Student: The target is a peptidylprolyl isomerase from Pentapetalae: MVLDCDCHNVKALYRRAQVYMEIADLILAELDIKKAIEADPQNREVKLLQKSLKQLQAESNKRDAKFYANMFARVTKDSSVATKVGYFACD
The starting minibinder is: MSKEELMFQLAKTFLNYARRGAASPRPLRDHFELLIKQGVSIEEIAEVAEEVIEFLLSYTEDSEEKEHFKKIYEVAKEVLEEMLEEEKS

Folding the sequences together gives this model.
């Protein structure tokens, strides 16, 4: 049985990264691909999967750039200014 | 990990899940366990996830995508409640 804790099982890491990419969890996929590369740095299939992941990450970032920019601007300003206004302007 | 970093990581995850139309407890739990290893408490994850979902719902016009965000948040709450119960054990 191939378990999640087997860091030297490159094939299992590769397959799990593929599953994470299919469900669009690119952060978890990157972690498994990074572990697979550390375990077998010359594995061409893992390197090709990493290239595919980087493309998916770039597409996701471009697609959602407005959400991230709006969230960043709102969080940085709201945490310093809106907290004071919210305290006094509850009406 | 800063609150801002946590917010962006959760937002990225929820946006990507919503575009696939799927919410799965196993990958969400994997993410929360990663955050805990980085020093974030389960309570902080729950609080920030709520803030992130409220933000995403306010900026999302598509009703189907809104339903996906709501489902993702409901699954995340169930996972976090399970993880909190395990800590008490």
């Amino acid at each position: 049985m191939v378990l999640d804790c087997d860091c030297h099982n490159v094939k299992a890491l590769y397959r799990r990264a593929q599953v994470y990419m299919e469900i669009a969890d690119l952060i978890l996929a990157e972690l498994d691909i990074k572990k697979a590369i550390e375990a077998d740095p010359q594995n061409r299939e893992v390197k090709l999967l990493q290239k595919s992941l980087k493309q998916l990450q770039a597409e996701s970032n471009k697609r959602d750039a407005k959400f991230y920019a709006n969230m960043f601007a709102r969080v940085t300003k709201d945490s310093s200014v809106a907290t004071k206004v919210g305290y006094f302007a509850c009406d | 990990m800063s609150k801002e970093e946590l917010m962006f990581q959760l937002a990225k995850t929820f946006l990507n899940y919503a575009r696939r139309g799927a919410a799965s407890p196993r990958p969400l739990r994997d993410h929360f366990e990663l955050l805990i290893k980085q020093g974030v408490s389960i309570e902080e994850i729950a609080e920030v996830a709520e803030e992130v979902i409220e933000f995403l719902l306010s900026y999302t016009e598509d009703s189907e995508e809104k339903e996906h965000f709501k489902k993702i948040y409901e699954v995340a709450k169930e996972v976090l409640e399970e993880m909190l119960e395990e800590e008490k054990s």

Tutor: Every structure and outcome here is a computed prediction, not a measurement.

Student: Is the binder mutant F8→L, K12→V, D30→G an upgrade?

Tutor: No, a large predicted downgrade, with no reliable placement on the target. Originally, F8 rests against target Y68, M71 and F72, K12 touches Y68, and D30 hydrogen-bonds to target Y20. No single mutation can be blamed, and the starting design remains the incumbent.

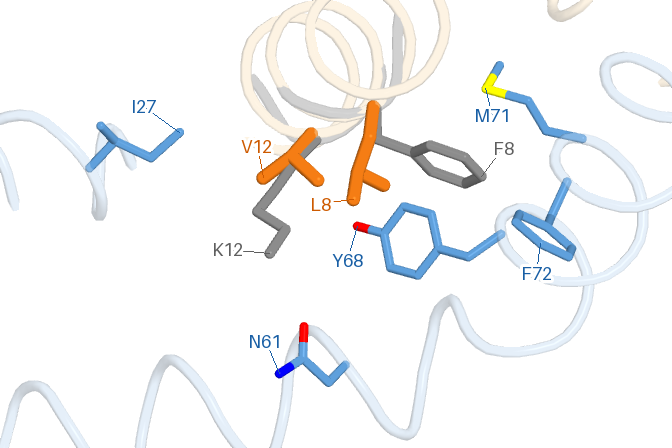
F8→L and K12→V overlaid on the earlier pose near target Y68, M71 and F72, with old side chains gray, new ones orange and target residues blue. Only one of the repeated predictions is pictured each time, with dashes for its possible hydrogen bonds; the text counts only contacts that most of the models share.

Student: What's the effect of R19→H on binding?

Tutor: Positive, as predicted. In the binder's first helix, R19 forms a salt bridge with target D64 but crowds the like-charged R63. Histidine gives up the bridge and still touches R63, so relief from repulsion may be the benefit. This becomes the incumbent.

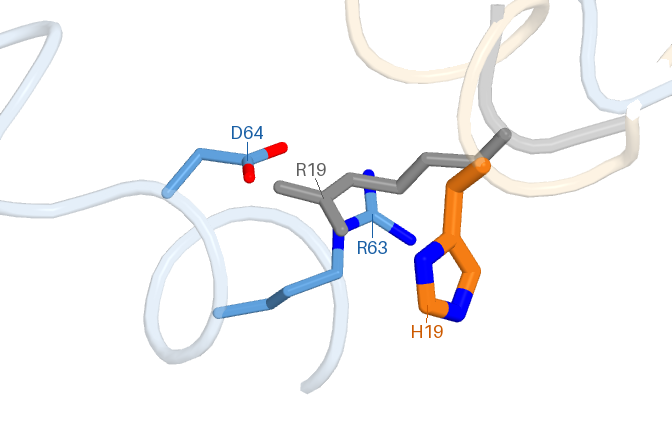
R19→H beside target R63 and D64.

Student: Does the K12→W, P27→V, F55→V mutant lose affinity?

Tutor: No, predicted affinity is about preserved. Tryptophan reaches beyond target Y68 to L26, I27 and Q57, and hydrogen-bonds to S60, N61 and Y68. Binder V27 adds target Y20 and D25, while V55 loses target F67 and N70. Gains and losses may cancel, and the incumbent stays.

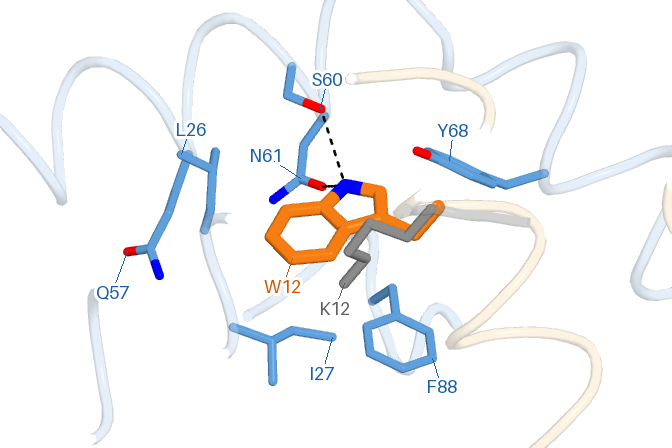
K12→W among target L26, I27, Q57, S60, N61 and Y68.

Student: Is N16→V an upgrade?

Tutor: No, a steep predicted downgrade, leaving no trustworthy bound arrangement. Binder N16 touches target A24 and hydrogen-bonds to S60 and R63. Valine's side chain cannot make those bonds, which probably help anchor the first helix.

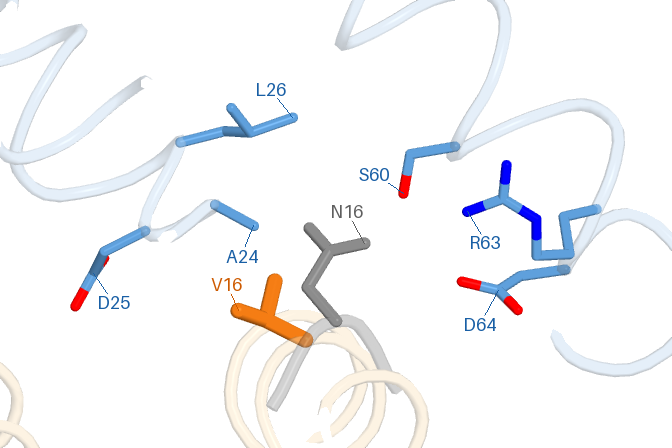
N16→V near target A24, S60 and R63.

Student: What does F8→N do to binding?

Tutor: The predicted effect is negative. Phenylalanine lies against target M71 and F72, whereas asparagine only grazes them, and binder E4 loses target V75. A small polar group seems a poor match for this greasy patch.

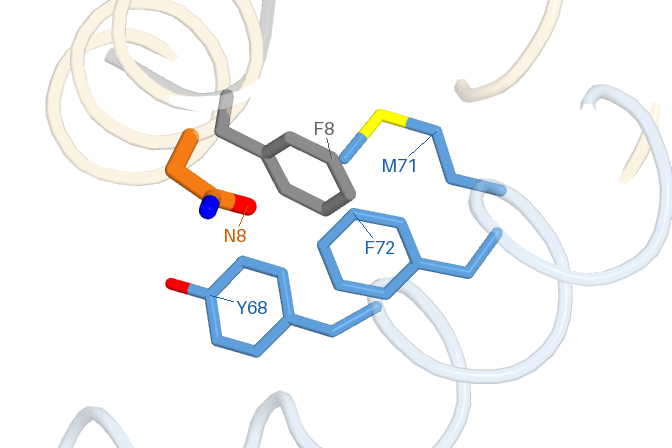
F8→N facing target Y68, M71 and F72.

Student: Does Q9→V cost affinity?

Tutor: Yes, the model expects a loss. Both side chains touch target I27 from the binder's first helix, so the contacts don't explain it.

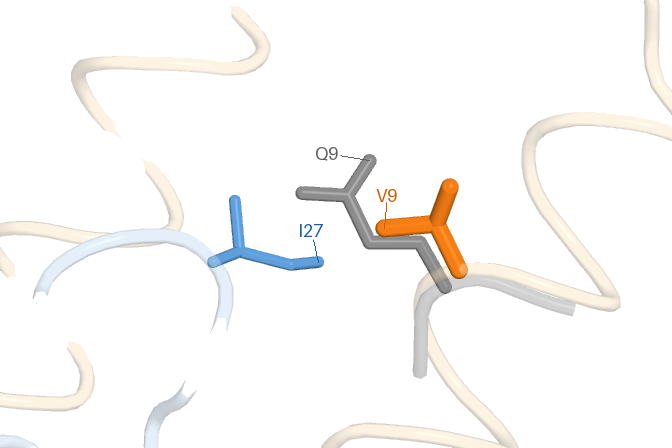
Q9→V next to target I27.

Student: Is H19→Y, H31→F, F55→D an upgrade?

Tutor: No, a predicted downgrade. Binder Y19 still touches target R63, but F31 loses histidine's hydrogen bond to target D25. In the third helix, D55 gives up target F67 and N70 while forming a salt bridge with R74, as binder E51 now does too. The new charge pairs evidently don't rescue the combination.

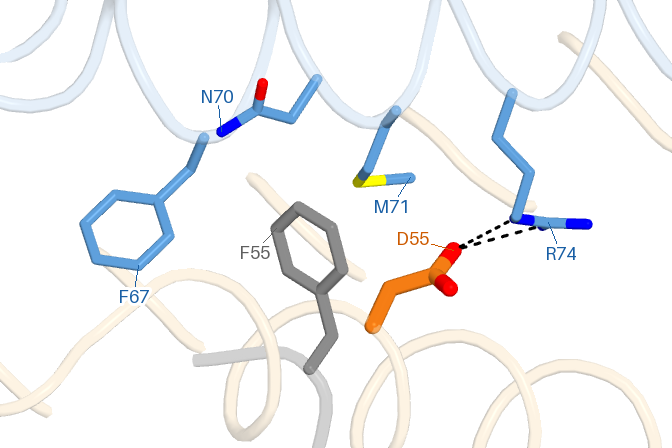
F55→D near target F67, N70, M71 and R74.

Student: How does F8→M, R20→K, L56→S affect binding?

Tutor: Positively, by prediction. Flexible, nonpolar M8 trades target M71 for Y68 and keeps F72. Binder K20 retains target A24 but drops arginine's hydrogen bond to the E22 backbone, and binder S56 still touches target F67. Binder E4 and M7 also gain target F72, and A11 gains Y68. The first helix may sit better, but credit can't be divided. All three mutations join the incumbent.

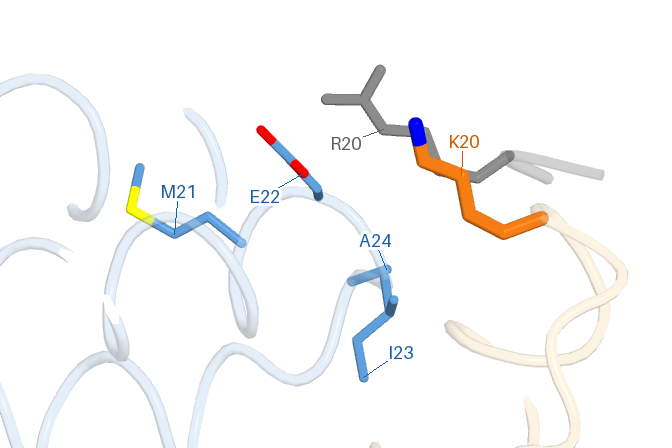
R20→K beside target E22, I23 and A24.

Student: Does Y17→F lose affinity?

Tutor: Yes, predicted affinity falls. Binder Y17 hydrogen-bonds to D25 in a target loop. Phenylalanine stays against D25 and adds I23, but lacks the hydroxyl, so the missing bond is the likely cost.

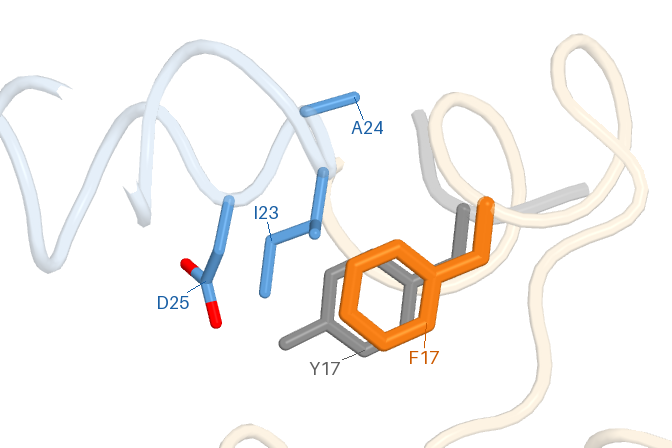
Y17→F by target I23, A24 and D25.

Student: Is L15→M an upgrade?

Tutor: No, a downgrade in the model. From the binder's first helix, leucine meets target D64, F67 and Y68. Methionine misses Y68, suggesting that leucine's branched shape fits better.

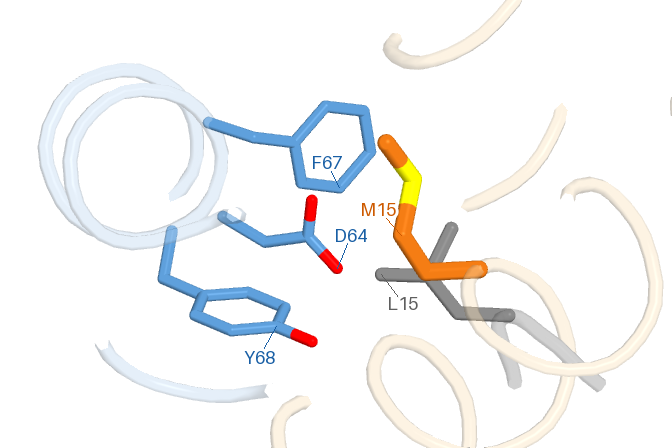
L15→M against target D64, F67 and Y68.

Student: What's the effect of E4→L?

Tutor: Neutral, as computed. Near the binder's N-terminus, either side chain touches target F72. Binder M7 and A11 lose some neighboring contacts, with little apparent consequence. The incumbent keeps E4.

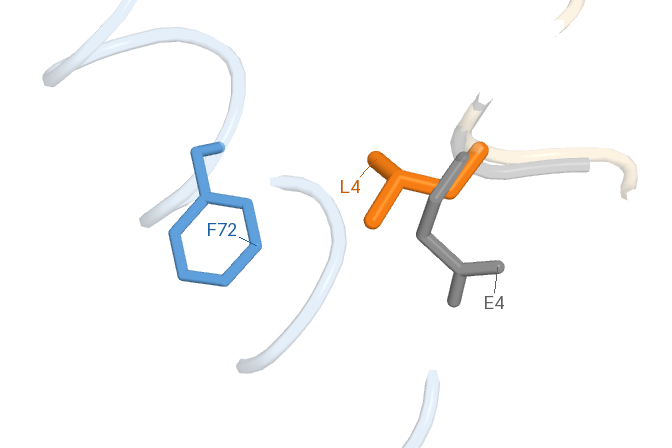
E4→L beside target F72.

Student: Does D30→R lose affinity?

Tutor: No, it makes a large predicted gain. In the binder's second helix, aspartate hydrogen-bonds to target Y20 and touches L28. Arginine does both, also lies along Y20, and forms a salt bridge with target D32. Its reach and charge seem to outweigh the nearby positive charges of target R16 and K35. Binder Y17 and K20 also pick up target I23. This is the new incumbent.

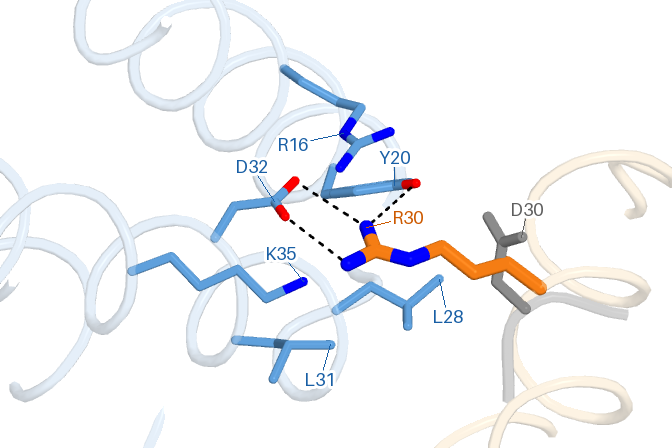
D30→R among target R16, Y20, L28, D32 and K35.

Student: Is L15→F an upgrade?

Tutor: No, a predicted downgrade. Like methionine, phenylalanine keeps target D64 and F67 but loses Y68. Shape appears to matter more here than hydrophobic bulk.

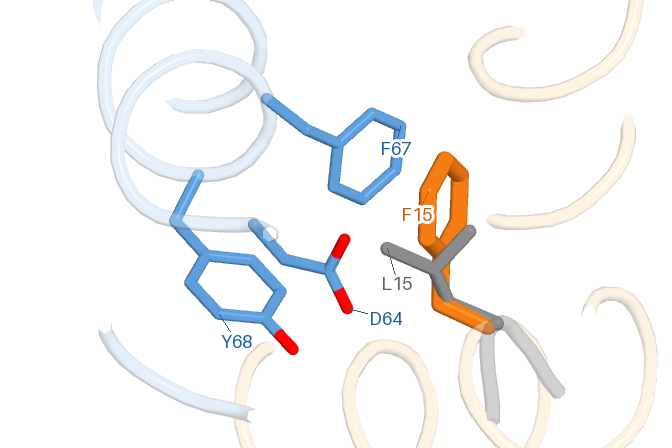
L15→F against target D64, F67 and Y68.

Student: What's the effect of Y17→H on binding?

Tutor: Strongly negative, the model says. Histidine still hydrogen-bonds to target D25 but loses tyrosine's contact with I23. The bond alone seems insufficient without the larger ring.

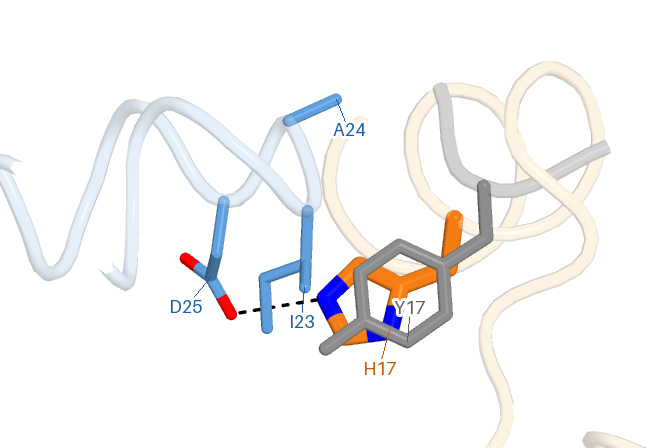
Y17→H by target I23, A24 and D25.

Student: Does Y17→M lose affinity?

Tutor: Yes, a large loss is expected. Methionine holds neither target I23 nor D25, making no lasting contact, and binder R30 stops lying along target Y20. Together, the substitutions suggest that position 17 needs both tyrosine's ring and its hydroxyl.

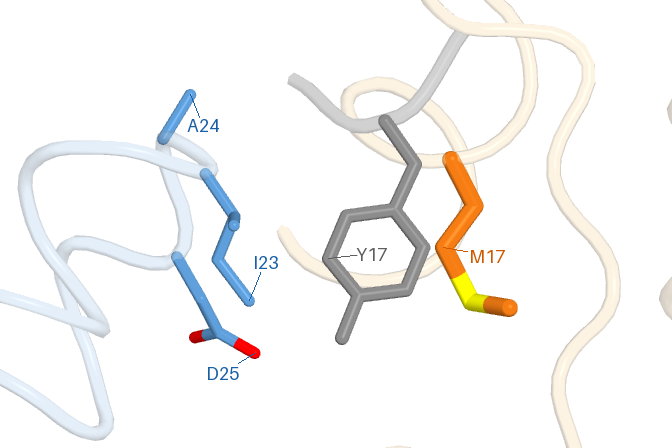
Y17→M by target I23, A24 and D25.

Student: Is H31→F on its own an upgrade?

Tutor: No, a predicted downgrade. In the second helix, histidine hydrogen-bonds to target D25 and touches I27 and L28. Phenylalanine keeps only I27, and binder Y17 and K20 lose target I23. Again, removing a polar partner of D25 appears costly.

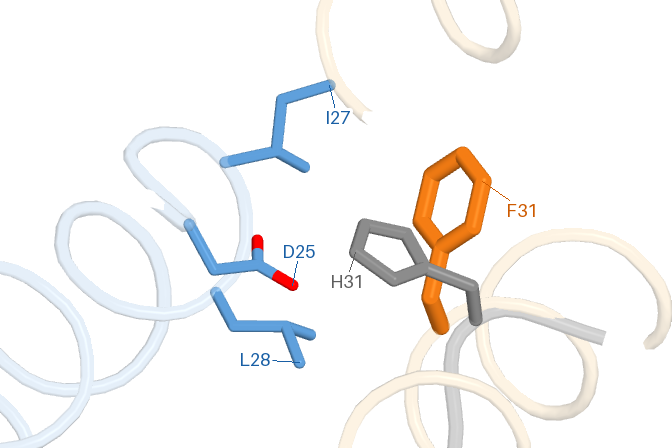
H31→F near target D25, I27 and L28.

Student: Which design is best overall?

Tutor: The incumbent carrying F8→M, R19→H, R20→K, D30→R and L56→S, predicted to bind far better than the start, with a confidently modelled interface.

Its sequence is: MSKEELMMQLAKTFLNYAHKGAASPRPLRRHFELLIKQGVSIEEIAEVAEEVIEFSLSYTEDSEEKEHFKKIYEVAKEVLEEMLEEEKS

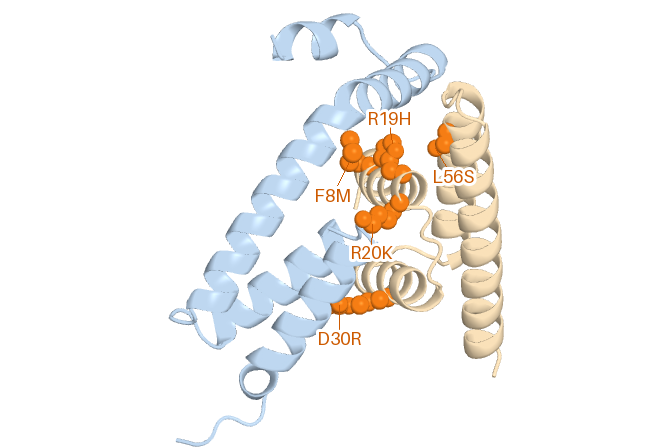
The final complex, with the target pale blue, the binder pale orange and side chains that differ from the start as orange spheres.

Student: So what does this target want from a binder?

Tutor: The predictions favor polar anchors alongside well-fitted nonpolar contacts. Around target D25, they favor tyrosine at binder position 17 and histidine at 31, both hydrogen-bonding to it. Arginine at 30 reaches target Y20 and D32, asparagine at 16 bonds to target S60 and R63, and histidine at 19 suits R63 and D64 better than arginine does.

Against the target's hydrophobic stretch of F67, Y68, M71 and F72, they favor leucine at binder position 15 and a sizeable nonpolar residue, methionine or phenylalanine, at 8. Binder F55 and Y59 also cover this stretch, though neither was changed alone, and position 4 tolerates leucine.

The changes to avoid are removing hydrogen bonds to target D25, shrinking the ring at binder position 17, putting valine at 9 or 16, placing a small polar residue at 8, and swapping L15 for a longer or bulkier side chain.